# Ranking minibinder variants against a bacterial iron-sulfur subunit

The surface covered by this 67-residue minibinder consisted mostly of loops, where aromatic and aliphatic side chains lay among serines and charged groups. It belonged to the iron-sulfur subunit of a bacterial ubiquinol-cytochrome c reductase. All structures and binding outcomes described here were computed, not measured.

Target sequence: MVLRIFFPNVLFEPPQTFKIGFPEDYEIGLVDIRWQEKFATWIIRSSEYIYALSTTCTHLGCTPNWLENENKFKCPCHGSGFRKSGINFEGPAPRPLERYRIVLADDGQILIDKNRKFQYEKGQWSDSESFLVV

Starting binder: SMIEMMMRKARRIIAMMSILAAKLKKKLEVGEPGTDEYEENKGLYEQILKGIKDFAEELAALEEQAQ

The two are predicted to dock like this:
Amino acid sequence: MVLRIFFPNVLFEPPQTFKIGFPEDYEIGLVDIRWQEKFATWIIRSSEYIYALSTTCTHLGCTPNWLENENKFKCPCHGSGFRKSGINFEGPAPRPLERYRIVLADDGQILIDKNRKFQYEKGQWSDSESFLVV
Amino acid sequence: SMIEMMMRKARRIIAMMSILAAKLKKKLEVGEPGTDEYEENKGLYEQILKGIKDFAEELAALEEQAQ
């Protein structure tokens, strides 16, 4: 117990919750890649809502690239393709990208919680915390 | 009470889902069937409608318990 207090974690883990600024900071139609490197998360705003996609390919866990000129995510490992929505449409990925929980924090900023994941193929994108209506 | 808290949460969830359902319905009314965007919006819309139905049933059960 006491040793845990002095050595809380020998393995570094990335933060599981983080704030990404205000809804007004996000342009409709763009894939925001600012959070990709540190948090493995893409943020997308449509005219109806904002959602957070995991950057983890559902095939074997590589990181797709956002190809703006082709309007798709393309995984370099085995060629899986995903729409901006996260829906898989080509290659070996067996299911859509996962969403993370997205809510407004008390200060009005958007909070992303990677501890809660939502799978489209299980009907979980209907969860009110899988999208942020704007 | 716990039942009252659960009822308030269910109403909030249904309200948020209903807002998104209305927005998606409008997009489907002007969209072209068969396109990727239309089919994706339709799939999500159907999930949202099922979710609303499920939470409405849960809310009704809670309301009966609260009598």

The binder's first helix ran past the target's Glu48, Tyr49, Ser126, Phe131 and Val133, while the second also reached Arg83, Ser85, Ile87 and Tyr120. Each variant was made from the best design so far, called the template, and compared with it.

## Around the target's Glu48 and Tyr49

The predicted affinity conferred by mutating leucine 44 to valine trailed that of the template. On the second helix, Leu44 had rested against the target's Tyr49, and the variant could not be placed reliably on the target. Valine is shorter and less suited to a helix, so it may have fallen short of the ring.

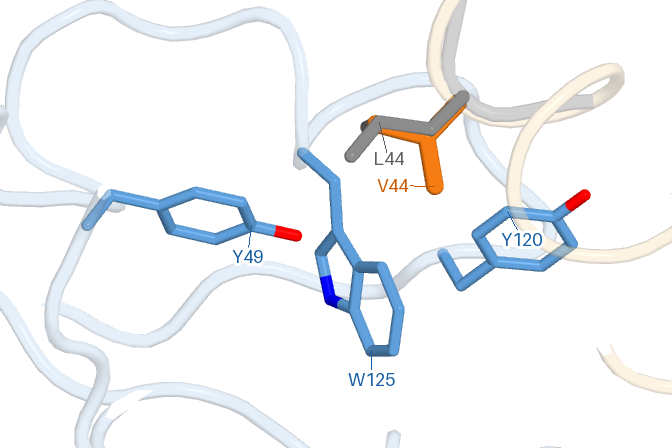
Leucine 44 to valine, with the old side chain in gray, the new one in orange, and the target's Tyr49, Tyr120 and Trp125 in blue. Only one of the repeated predictions is pictured each time, with dashes for its possible hydrogen bonds; the description keeps to bonds found in a majority of the models.

With lysine 23 changed to histidine, the design ended up a weaker binder in the prediction. Lys23, on the first helix, had lain against the target's Glu48. No dependable arrangement emerged for the variant, but a shorter, mostly neutral side chain plausibly suited that acidic neighbor less well.

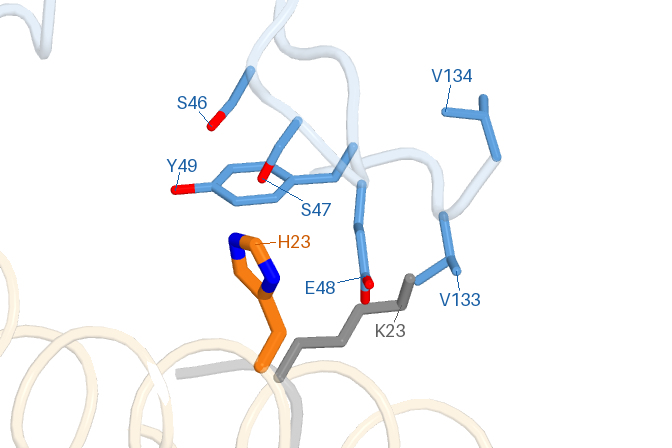
Lysine 23 to histidine, near the target's Glu48, Tyr49, Val133 and Val134.

## The target loop from Arg83 to Ile87

Mutating glutamate 40 to methionine left the binder's modelled hold on the target looser. From the second helix, Glu40 had touched the target's Arg83 and Ile87 and hydrogen-bonded to Ser85. The variant's placement was uncertain, though methionine lacks the carboxylate that presumably matched this polar patch.

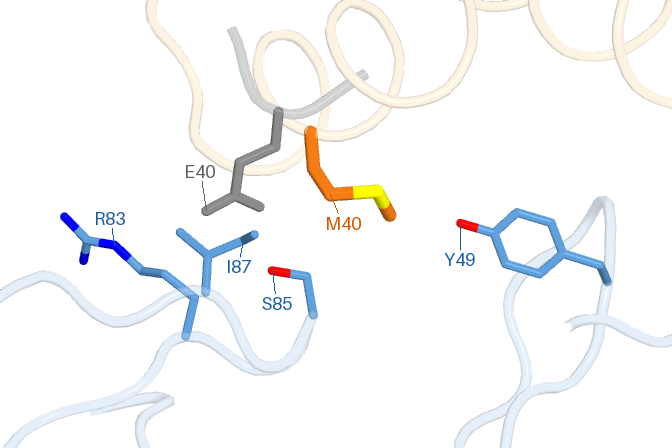
Glutamate 40 to methionine, with the target's Tyr49, Arg83, Ser85 and Ile87.

When glutamate 40 was changed to aspartate, predicted recognition of the target improved greatly. Asp40 kept the earlier contacts, settled against the target's Ser85 and added a salt bridge to Arg83. Elsewhere, the binder's Lys27 gained a hydrogen bond to the target's Ser47. The shorter side chain apparently positioned the same charge better, and this variant became the template.

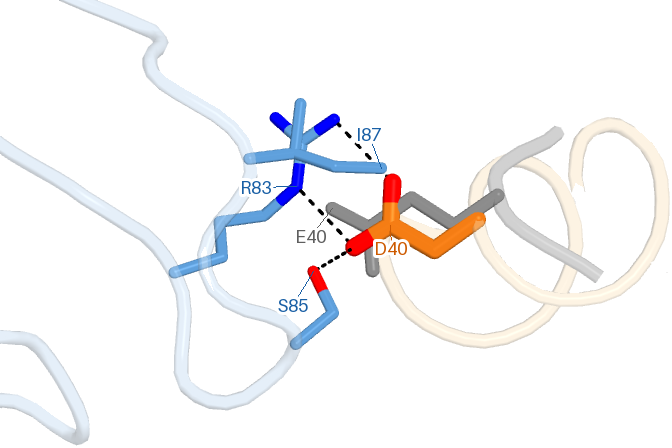
Glutamate 40 to aspartate, with the target's Arg83, Ser85 and Ile87.

## Along the target's C-terminal stretch

Lysine 23 to leucine, placed in this template, shifted computed binding very unfavorably. Here Lys23 had contacted the target's Glu48 and Val133 and hydrogen-bonded to the backbone of Val134. Leucine's side chain offers neither a charge nor a hydrogen-bond donor, which may be why no trustworthy complex emerged.

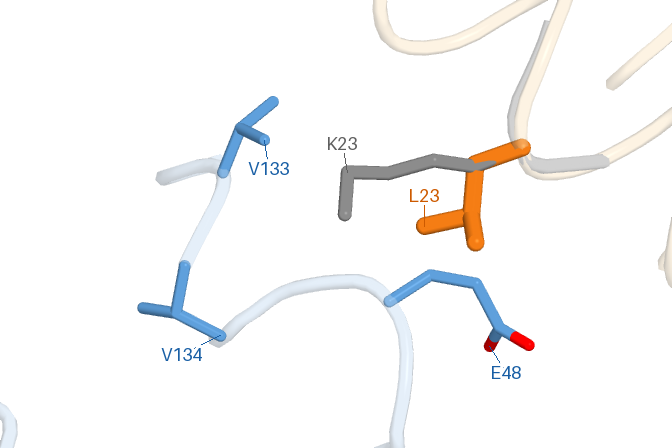
Lysine 23 to leucine, laid onto the template's pose beside the target's Glu48, Val133 and Val134.

Next came methionine 17 to asparagine, and predicted affinity improved greatly. On the first helix, Met17 had simply leaned on the target's Ser126, whereas Asn17 hydrogen-bonded to its backbone. The binder's Met16 also gained contact with the target's Phe131, and the binder's Gln47 reached the target's Trp125 and Gln124 backbone. A compact polar residue may have let both helices seat better. The mutation was carried forward.

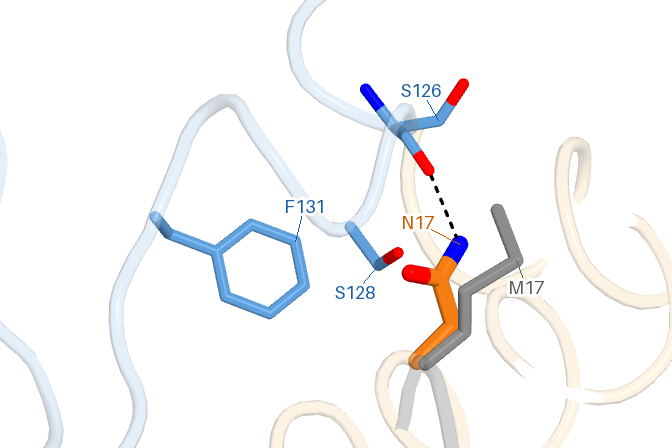
Methionine 17 to asparagine, with the target's Ser126, Ser128 and Phe131.

The computed affinity conferred by isoleucine 48 to serine fell far behind the template's. Ile48, on the binder's second helix, had sat against the target's Phe131, but serine found no lasting partner. Other contacts rearranged, with the binder's Leu44 leaving the target's Tyr49 for Tyr120. Hydrophobic bulk at position 48 probably helped keep the surrounding interface aligned.

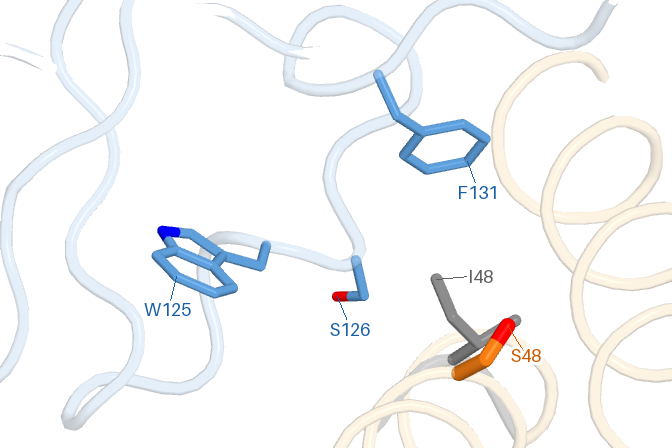
Isoleucine 48 to serine, with the target's Trp125, Ser126 and Phe131.

## The target loop bearing Ser47 and Glu48

After mutation of lysine 23 to isoleucine, the design came out as a weaker predicted binder. Ile23 still touched the target's Glu48 but lost Val133 and the Val134 hydrogen bond. The binder's Lys27 also lost its salt bridge to Glu48, and its Leu44 parted from the target's Tyr49. Nonpolar contact alone seemed a poor substitute for lysine's reach and amino group.

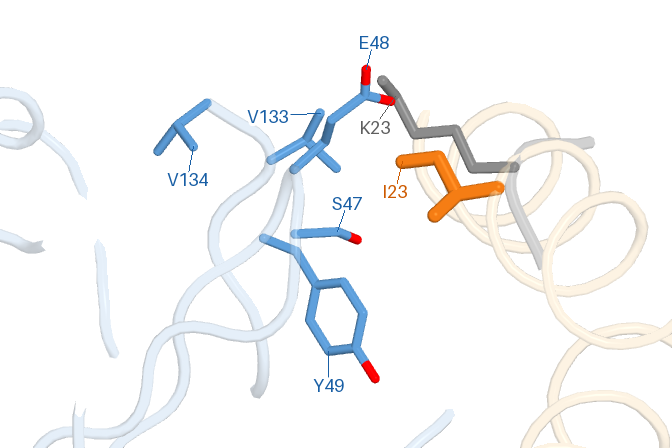
Lysine 23 to isoleucine, near the target's Glu48, Tyr49, Val133 and Val134.

Changing lysine 27 to asparagine loosened the modelled grip on the target. This first-helix position gave up its packing and salt bridge with the target's Glu48 and instead hydrogen-bonded to Ser47. The neutral bond apparently did not repay the loss of the charge pair.

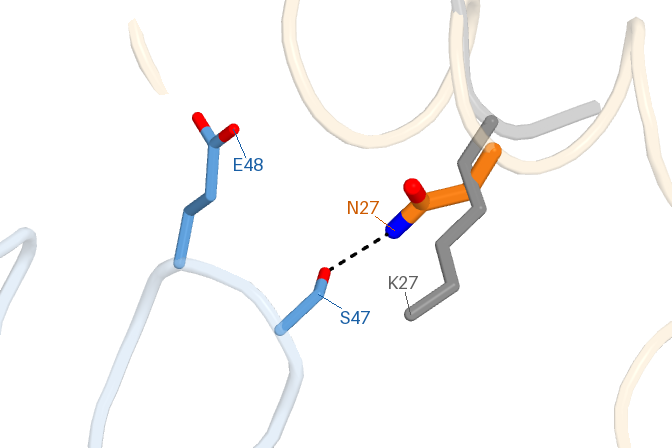
Lysine 27 to asparagine, with the target's Ser47 and Glu48.

## The surface beneath the second helix

With glutamine 47 mutated to methionine, predicted recognition continued essentially unaltered. Gln47 had hydrogen-bonded to the target's backbone at Tyr120, Gln124, Trp125 and Ser126. Met47 lost those bonds but stayed against Tyr120, Gly123 and Trp125 and also nestled against Ser126. Packing may have made up the difference, and the template kept glutamine.

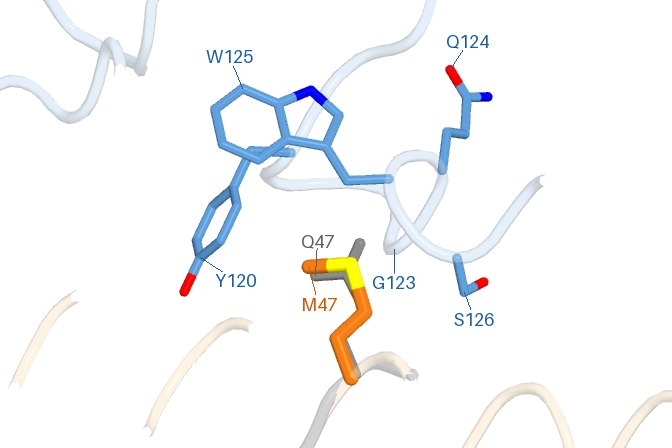
Glutamine 47 to methionine, with the target's Tyr120 and Gly123 through Ser126.

Introducing aspartate 36 to tryptophan shifted computed binding sharply for the worse. Asp36 had formed a salt bridge with the target's Arg83, and the variant had no well-defined bound position. The large ring may have been hard to accommodate, although this mutation changed size and charge together.

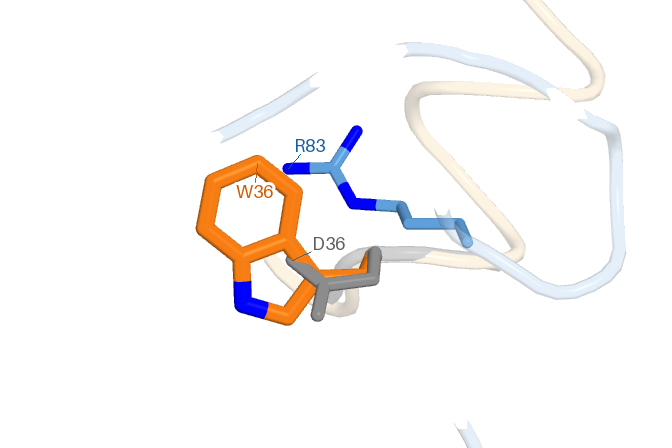
Aspartate 36 to tryptophan, laid onto the template's pose beside the target's Arg83.

## The surface beneath the first helix

Lysine 23 to leucine was then tried in the template carrying Asn17, and predicted affinity worsened greatly. The variant again lacked a reliable placement. The gain at position 17 seemingly could not replace lysine's interactions with the target's Glu48, Val133 and Val134.

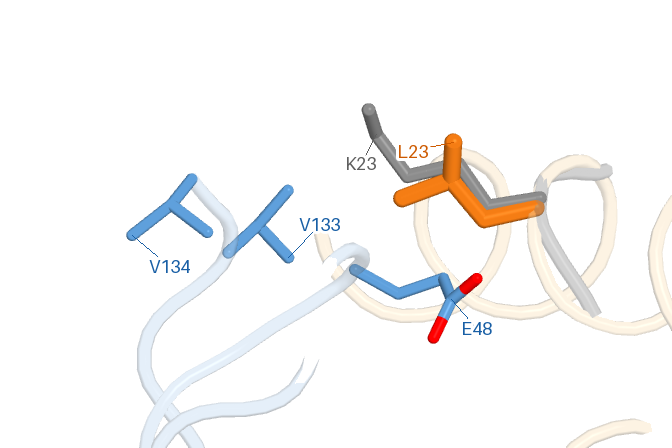
Lysine 23 to leucine, overlaid on the template's pose with the target's Glu48, Val133 and Val134.

The predicted affinity conferred by isoleucine 13 to aspartate exceeded that of the template. Ile13 had only rested on the target's Ser128, while Asp13 added hydrogen bonds to its side chain and backbone. The binder's Arg12 also bonded to that backbone, and its Lys9 gained a salt bridge to the target's Asp127 and contact with Glu129. This polar network apparently outweighed any repulsion between Asp13 and the nearby Asp127, and the variant became the template.

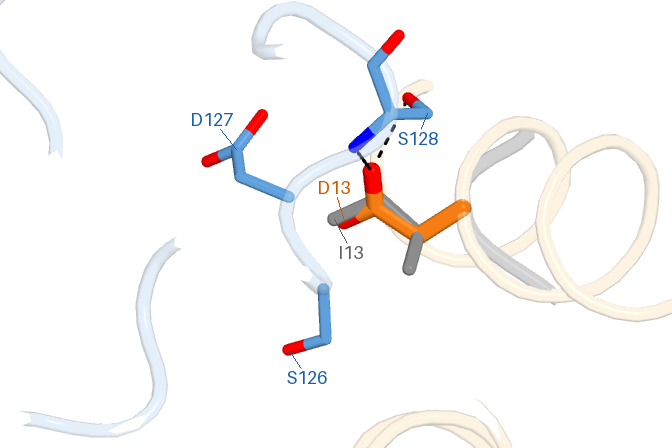
Isoleucine 13 to aspartate, with the target's Ser126, Asp127 and Ser128.

With arginine 12 changed to lysine, the design was predicted to bind much like the template. Arg12 had hydrogen-bonded to the target's Ser128, whereas Lys12 only grazed Ser128 and Glu129. Those bonds seemed to contribute little, though arginine stayed in the template.

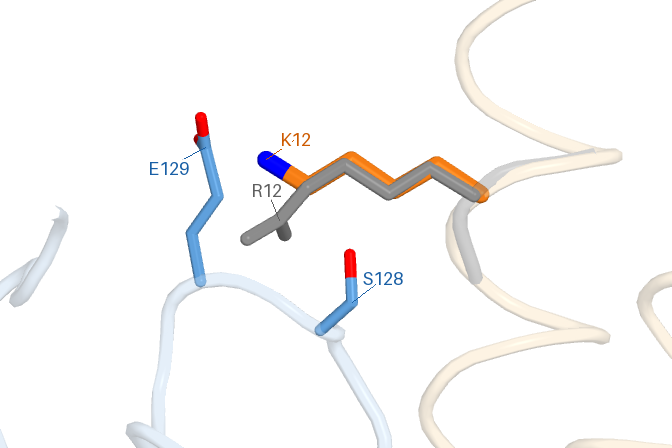
Arginine 12 to lysine, with the target's Ser128 and Glu129.

Mutating aspartate 13 to asparagine left the modelled hold about as it was. Asn13 preserved the hydrogen bonds to the target's Ser128 without setting a negative charge beside Asp127. However, the binder's Lys9 lost its salt bridge and approached the target's positively charged Arg116, while the binder's Ile19 met the target's Val133. Gains and losses may have cancelled, and Asp13 was retained.

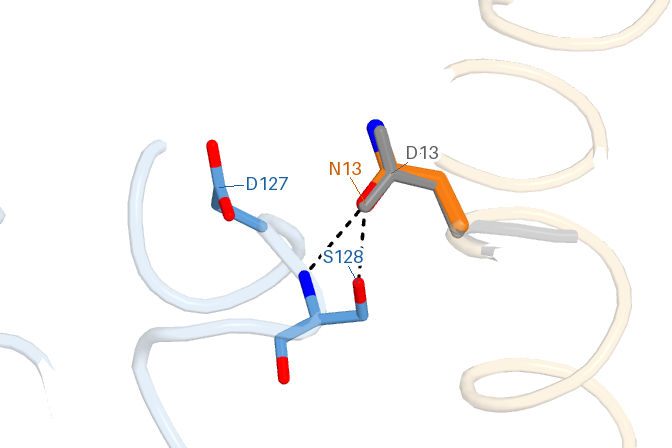
Aspartate 13 to asparagine, with the target's Asp127 and Ser128.

## Beside the target's Arg83

When aspartate 36 was changed to asparagine, computed recognition remained about the same, and the template was kept. Asn36 still lay against the target's Arg83, without the salt bridge. This suggested that tryptophan's penalty here had owed more to bulk than to lost charge.

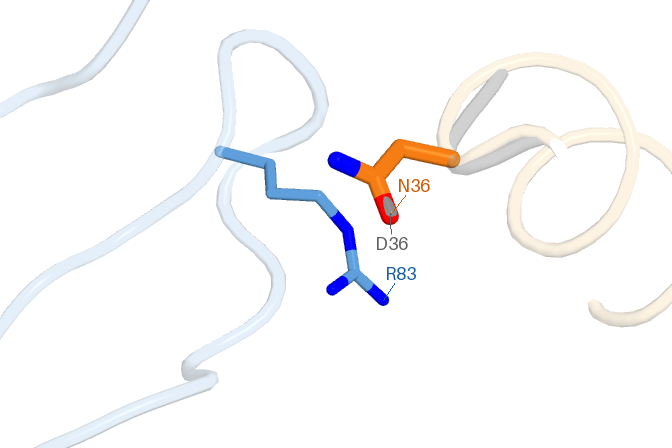
Aspartate 36 to asparagine, with the target's Arg83.

## The whole interface

The best design combined isoleucine 13 to aspartate, methionine 17 to asparagine and glutamate 40 to aspartate. It ranked far above the start in predicted binding, and its interface was modelled with confidence.

Final binder: SMIEMMMRKARRDIAMNSILAAKLKKKLEVGEPGTDEYEDNKGLYEQILKGIKDFAEELAALEEQAQ

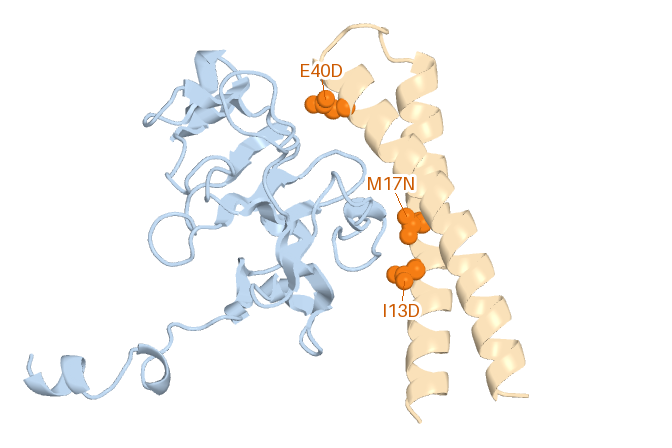
The final complex, with the target in pale blue, the binder in pale orange and the side chains that differ from the start as orange spheres.

On the binder's first helix, the predictions favored compact hydrogen-bonding residues: aspartate or asparagine at 13 for the target's Ser128, and asparagine at 17 for its Ser126 backbone. They also favored lysines at 23 and 27, beside the target's Glu48. On the second helix, they favored aspartate at 40 for the target's Arg83 and Ser85, with leucine at 44 and isoleucine at 48 supplying hydrophobic bulk near its aromatic residues.

Binder position 12 tolerated lysine, 36 asparagine and 47 methionine, so not every modelled polar bond appeared essential. The predictions argued against replacing the lysine at 23 or 27 with a neutral residue, shrinking 44 or 48, placing methionine at 40, or putting a bulky ring at 36.